# Recognition of a Marinomonas YqcC-like protein by a minibinder

The target, a YqcC-like domain-containing protein from Marinomonas: MVVDIKRYHDLADLVLDLEVLMRESGAWECPVPTDEALQSTIPFAADSMAFNQWIRYIMVPRFKVIIEDGGVLPHSSNIADYASEANLEISQEGQRKIVHCIRMIDQLLNQRMS

The starting binder, 66 residues long: MRRKSLLELFIEEIEKLKKEGISEKEYEILVEKVKKMVEAVKKGYAPNLFNISHKEFVKIMLKAIQ

A model of the two together, with the target as the first chain:
Amino acid sequence: MVVDIKRYHDLADLVLDLEVLMRESGAWECPVPTDEALQSTIPFAADSMAFNQWIRYIMVPRFKVIIEDGGVLPHSSNIADYASEANLEISQEGQRKIVHCIRMIDQLLNQRMS
Amino acid sequence: MRRKSLLELFIEEIEKLKKEGISEKEYEILVEKVKKMVEAVKKGYAPNLFNISHKEFVKIMLKAIQ
């Protein structure tokens, strides 16, 4: 579908922007999550990963795979609601930029296809 | 309308479940779990699962206590 190509392209740009913003703020620098955290099927299980670990090792790789394969995009997205309240241990400006980028991703995923 | 807090968003989903007939005990347990989860987010923790909605989170929590 021609419309899907633009949407995937726009998502790819936002994911790249997110990685850049994460690197600029220092939030990209984090260890790989534990195997327990990666394999958990229960949200917010005890000893879950840090939010920047989740962005780097779950969110970004998953979106890259979906974009590369033309896979099914999530029908809804609310990641910014978490990002805006998380303690990322970075500057307020860095967090504002990261949250804004994630909100753009949420908005892209939440819009109807036309 | 102004942006709702993460806690307010989760409480709204629990209130919908209350209208659907969950027990008072289930309601109280869900509210407590959501409060602890929001505190974990404020400490910098994230969901373990890829991009699930607030509604799905609350339903998963409910199934776990039933």

The site combined target helices bearing Phe51, Trp54 and Tyr82 with loops running from Ser40 to Ala50 and from Pro74 to Ile79. The binder met it with three helices and a central loop between the second and third.

All structures and effects described here were computed, not measured. Each design was made from, and compared with, the best one so far, called the reference.

## The central loop and the target's aromatic residues

The first design carried Ala46Ile. In the binder's central loop, Ala46 made a backbone hydrogen bond with target Met49 and rested against target Phe51 and Trp54. The predicted verdict was a loss. No reliable binding arrangement emerged, so crowding by the larger side chain could only be inferred.

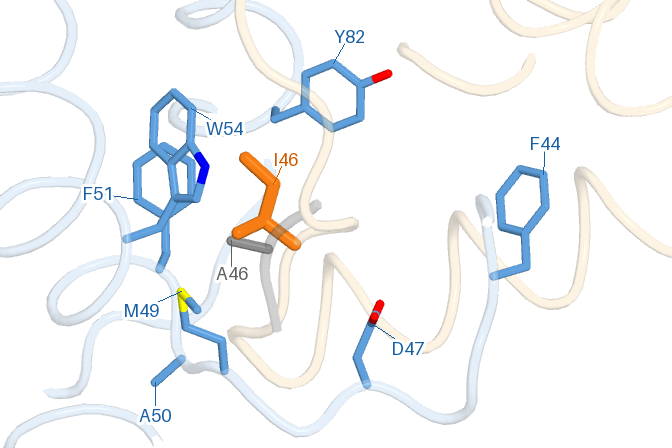
Ala46Ile near target Met49, Phe51 and Trp54, with the old side chain gray, the new one orange and target residues blue. Only one of the repeated predictions is pictured each time, with dashes for its possible hydrogen bonds; the text follows the consensus of the predictions, so the two can differ.

Arg3Ala and Tyr45Phe came together. Binder Arg3 lay against the like-charged target Arg103, while loop residue Tyr45 grazed target residues 48 to 51. The pair seemed to hurt predicted binding, and the binder could not be placed with confidence. Any relief of charge repulsion was apparently outweighed, though neither mutation could be singled out.

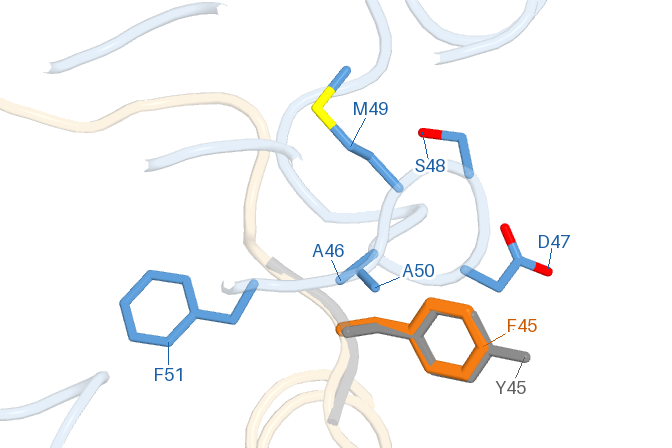
Tyr45Phe beside the target stretch from Ala46 to Phe51.

Phe50Met altered a loop residue that touched target Trp54, Ile58, Met59, Arg62, Phe63 and Pro74. With methionine there, affinity was expected to hold about steady, and the reference was kept. Met50 lay instead against target Phe51, Trp54, Ile79 and Tyr82 and made a backbone hydrogen bond with Asn78. These new contacts may have compensated for those given up.

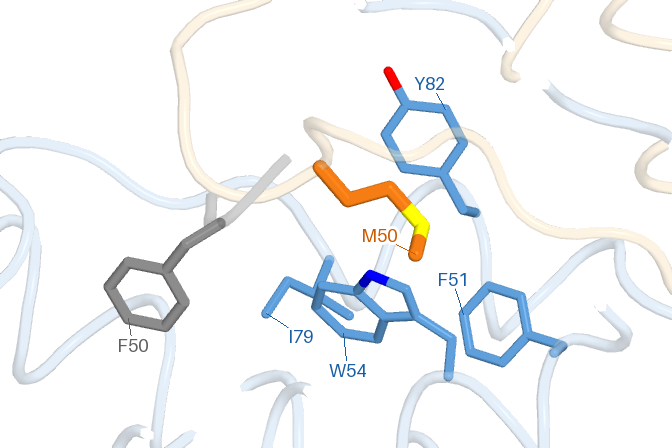
Phe50Met among target Phe51, Trp54, Ile79 and Tyr82, with the old binder laid onto the new pose.

Leu49Val shortened the neighboring side chain, which had leaned on target Thr41 and Pro43. This design was predicted to be the stronger binder and became the reference. Val49 kept target Pro43 and exchanged Thr41 for Tyr82, suggesting that a compact hydrophobic group fitted better between the two rings.

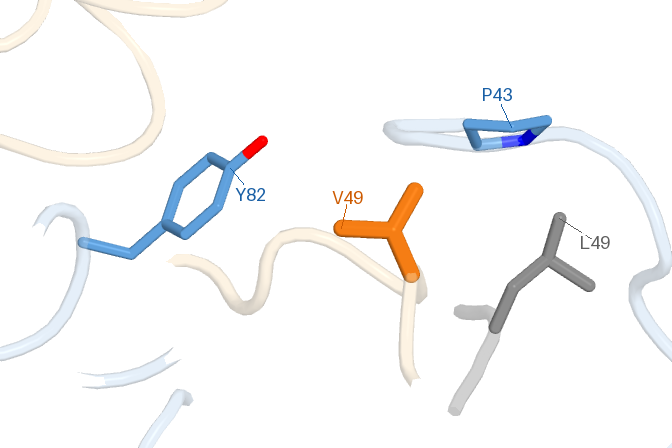
Leu49Val with target Pro43 and Tyr82, the old binder superimposed on the new pose.

Pro47Ala removed a loop proline that now contacted target Phe44, Phe51 and Tyr82. The computed call was far worse, with no dependable pose. Alanine offers less nonpolar surface and leaves the backbone freer, and either could have mattered.

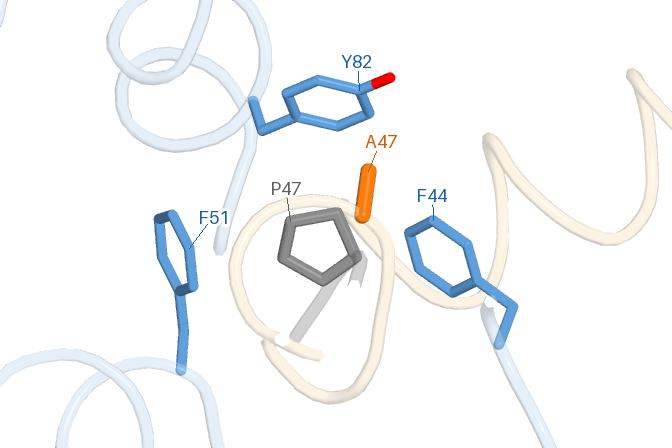
Pro47Ala laid onto the earlier design's pose, near target Phe44, Phe51 and Tyr82.

Leu6Ile was paired with Ala46Ser. In the binder's first helix, Leu6 touched target Asp81, Tyr82 and Glu85, its backbone hydrogen-bonding to the last; Ala46 still sat against target Phe51 and Trp54. The verdict was a large predicted loss, and the bound arrangement was uncertain. Isoleucine's branching near the backbone may have disturbed the helix, or serine's hydroxyl may have suited the aromatic surface poorly.

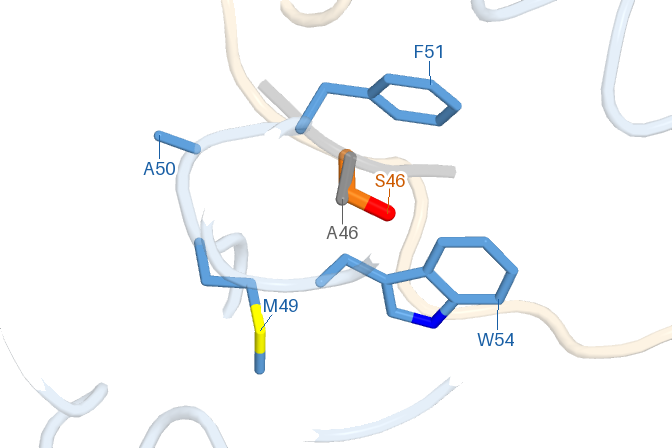
Ala46Ser beside target Met49, Ala50, Phe51 and Trp54.

Asn51Gly removed a side chain that had rested on target Pro74 at the far end of the central loop. In the prediction it seemed to help binding greatly, and it was carried forward. Gly51 only brushed target Pro74 and Ser76, but binder Phe50 gained target Ile66 and Pro74, and Val49 gained Trp54. Binder Met37 and Val41 lost target Phe44 and Glu85, respectively, and Asn48 lost a hydrogen bond to the target's Ile42 backbone. Glycine's small size and backbone freedom probably let its hydrophobic neighbors settle more closely.

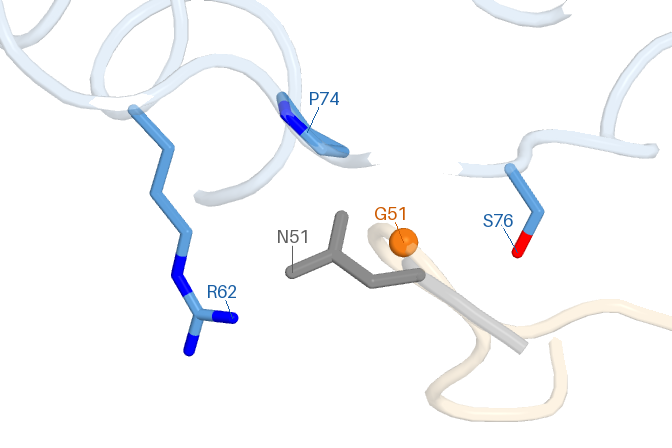
Asn51Gly near target Arg62, Pro74 and Ser76.

## The target's Pro43 loop and Tyr82

Ala40Asn and Pro47Tyr were introduced together. Binder Ala40, in the second helix, had no consistent target contact; Pro47 now touched target Ala46 and Tyr82. With both mutations, affinity was expected to rise, and this design became the reference. Tyr47 spread over target Pro43, Phe44 and Ala46, whereas Asn40 merely skimmed target Ala46. Binder Val41 regained target Glu85, and Lys42 lost its backbone hydrogen bond with target Asn87. The tyrosine's broad ring offered a plausible explanation, but neither mutation was tested alone.

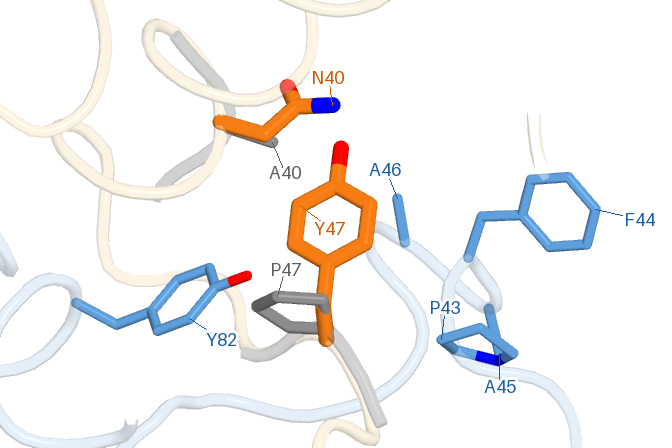
Pro47Tyr and Ala40Asn with target Pro43, Phe44, Ala45, Ala46 and Tyr82.

Phe10Tyr added a hydroxyl to a ring in the binder's first helix that lay against target Tyr82. This design was modelled as the weaker binder. Tyr10 kept the contact and added a hydrogen bond to Tyr82, so the contacts alone did not explain the decline. The bond may not have repaid the cost of taking the hydroxyl out of water.

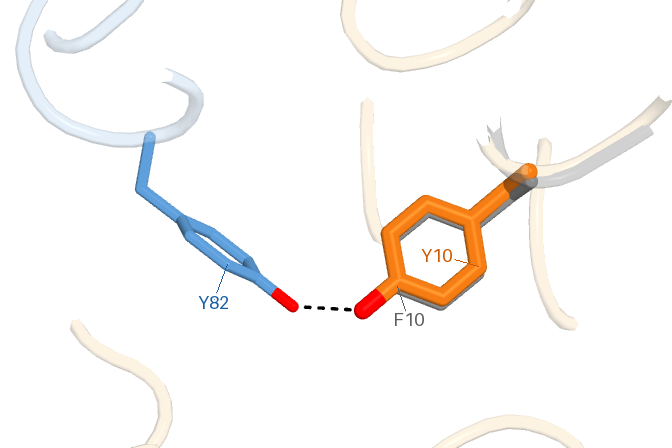
Phe10Tyr beside target Tyr82.

## The backbone pairing at target Met49 and its surroundings

Lys42His accompanied Ala46Arg. Binder Lys42, in the second helix, lightly touched target Glu85 and Asn87, while Ala46 retained its backbone bond to target Met49 and its aromatic contacts. The computed call was far worse. His42 hydrogen-bonded to target Glu85, and Arg46 formed a salt bridge with target Asp47 while lying along Met49, Ala50, Phe51 and Trp54. However, the backbone bond disappeared, as did contacts from binder Val41 to target Tyr82 and from Val49 to Trp54. The new polar interactions were apparently a poor exchange.

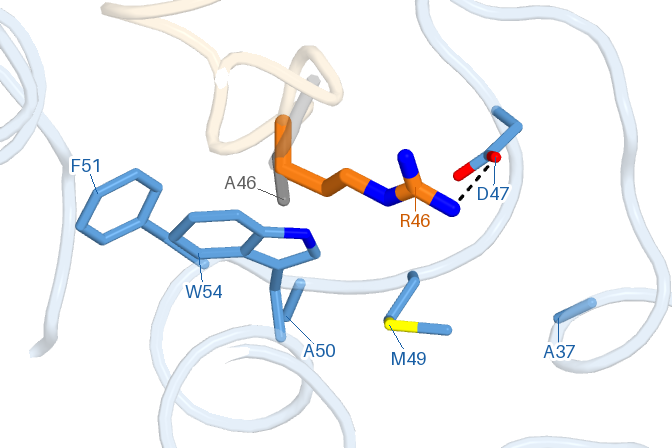
Ala46Arg among target Asp47, Met49, Ala50, Phe51 and Trp54.

Ala46Val, at the same position against target Phe51 and Trp54, came with Phe57Trp in the third helix, where the old ring covered target Pro43 and Phe44. The prediction was a large loss. Val46 preserved alanine's contacts, but Trp57 kept only Pro43. Among other shifts, binder Ile60 also lost target Phe44, and Tyr47 lost target Ala46. Either enlargement might have loosened the hold on that target loop.

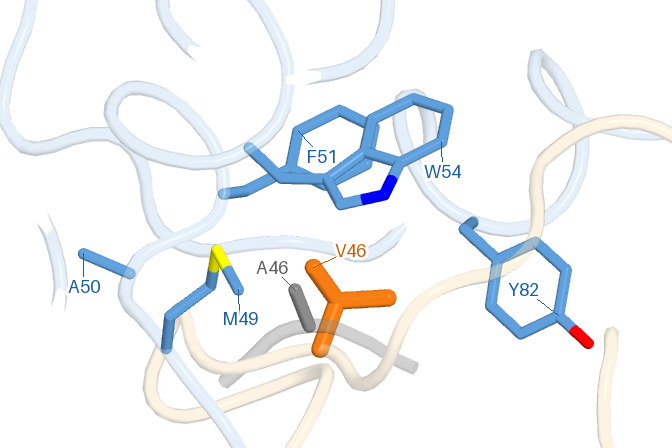
Ala46Val with target Met49, Ala50, Phe51, Trp54 and Tyr82.

Met37Ile and Lys43Arg changed second-helix residues that had only glancing contact with target Tyr82 and Asn87, respectively. Together they seemed to hurt predicted binding severely. No trustworthy pose resulted, and the sparse original contacts did not explain why.

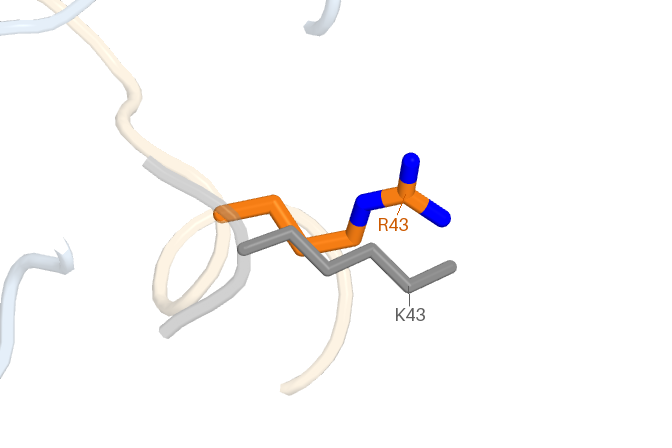
Lys43Arg laid onto the earlier design's pose, with no target residue close enough to be drawn.

Arg3Lys, opposite target Arg103, was combined with Ala46Asn, opposite target Met49, Phe51 and Trp54. Affinity was expected to fall sharply. Lys3 remained near the like charge but no longer rested against it. Asn46 kept the backbone bond, yet its packing shifted from target Phe51 to Met49; binder Tyr47 lost target Pro43, and Val49 lost Trp54. A larger, polar residue may have displaced the loop, although the lysine's share was unknown.

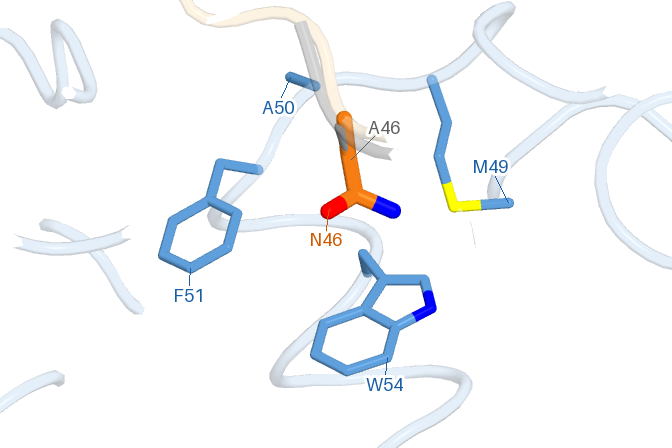
Ala46Asn beside target Met49, Ala50, Phe51 and Trp54.

## The surface between target Trp54 and Pro43

Asn48Val replaced a loop residue that hydrogen-bonded to target Trp54 and to the backbone of target Ser40. This design was predicted to be much the weaker binder. Val48 instead nestled against target Phe51, Trp54, Ile79 and Tyr82, while binder Val49 lost Trp54 and Tyr82, and Phe50 lost target Met59. Asparagine's hydrogen bonds had probably kept the loop aligned; valine appeared to take over its neighbor's place.

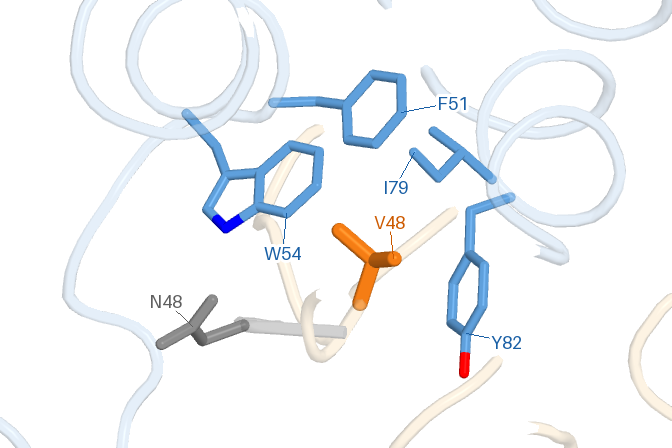
Asn48Val among target Phe51, Trp54, Ile79 and Tyr82, with the old binder laid onto the new pose.

Leu6Lys was joined by Phe50Leu. Binder Leu6 lay against target Asp81 and Tyr82, and Phe50 against target Trp54, Met59, Arg62, Phe63, Ile66 and Pro74. The computed call was far worse, and the binder's placement was unresolved. A charge beside Tyr82, a smaller group in the hydrophobic pocket, or both could have been responsible.

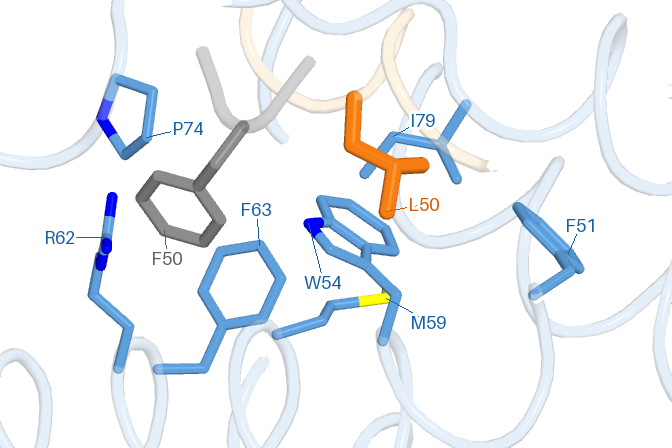
Phe50Leu laid onto the earlier design's pose, near target Trp54, Met59, Arg62, Phe63 and Pro74.

Val38Ala came with Tyr47Trp. Binder Val38, in the second helix, scarcely reached target Glu85, while Tyr47 covered target Pro43, Phe44 and Ala46. The predicted verdict was a large loss, without a reliable model of the complex. Tryptophan may have been too bulky, or trimming Val38 may have weakened the binder's own packing.

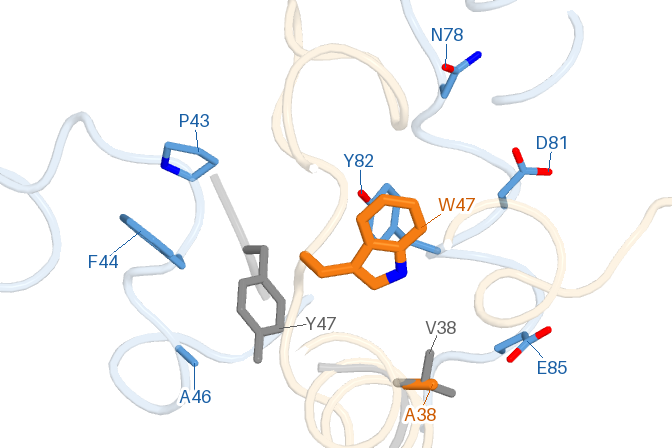
Tyr47Trp and Val38Ala laid onto the earlier design's pose, with target Pro43, Phe44, Ala46, Tyr82 and Glu85.

## The interface as a whole

The best design carried Leu49Val, Asn51Gly, Ala40Asn and Pro47Tyr. It was predicted to bind far better than the starting binder, with a confidently modelled interface.

Its sequence: MRRKSLLELFIEEIEKLKKEGISEKEYEILVEKVKKMVENVKKGYAYNVFGISHKEFVKIMLKAIQ

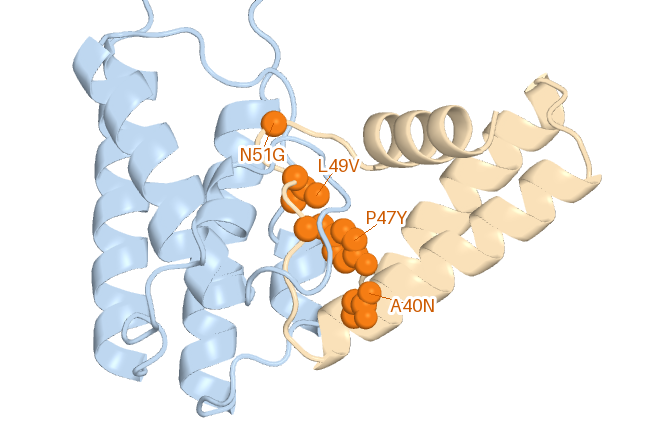
The final complex, with the target pale blue, the binder pale orange and side chains that differ from the start as orange spheres.

The predictions favored a binder whose central loop fitted closely against the target's nonpolar surface. In that loop, Gly44 and Ala46 paired with the target backbone, Tyr47 covered target Pro43 and Phe44, and Asn48 supplied hydrogen bonds. A compact hydrophobic residue suited position 49, against target Trp54 and Tyr82, and glycine suited position 51. Position 50 took a large hydrophobic residue, phenylalanine, although methionine did about as well in the starting binder. Around the loop, binder Leu6, Phe10, Val41 and His54 surrounded target Tyr82, while Phe57 and Ile60 held target Pro43 and Phe44.

The predictions disfavored every design that replaced binder Ala46, although only isoleucine was tested alone. They also argued against alanine at binder position 47, valine at 48 and tyrosine at 10, and against buying new polar contacts at the expense of backbone pairing and aromatic packing.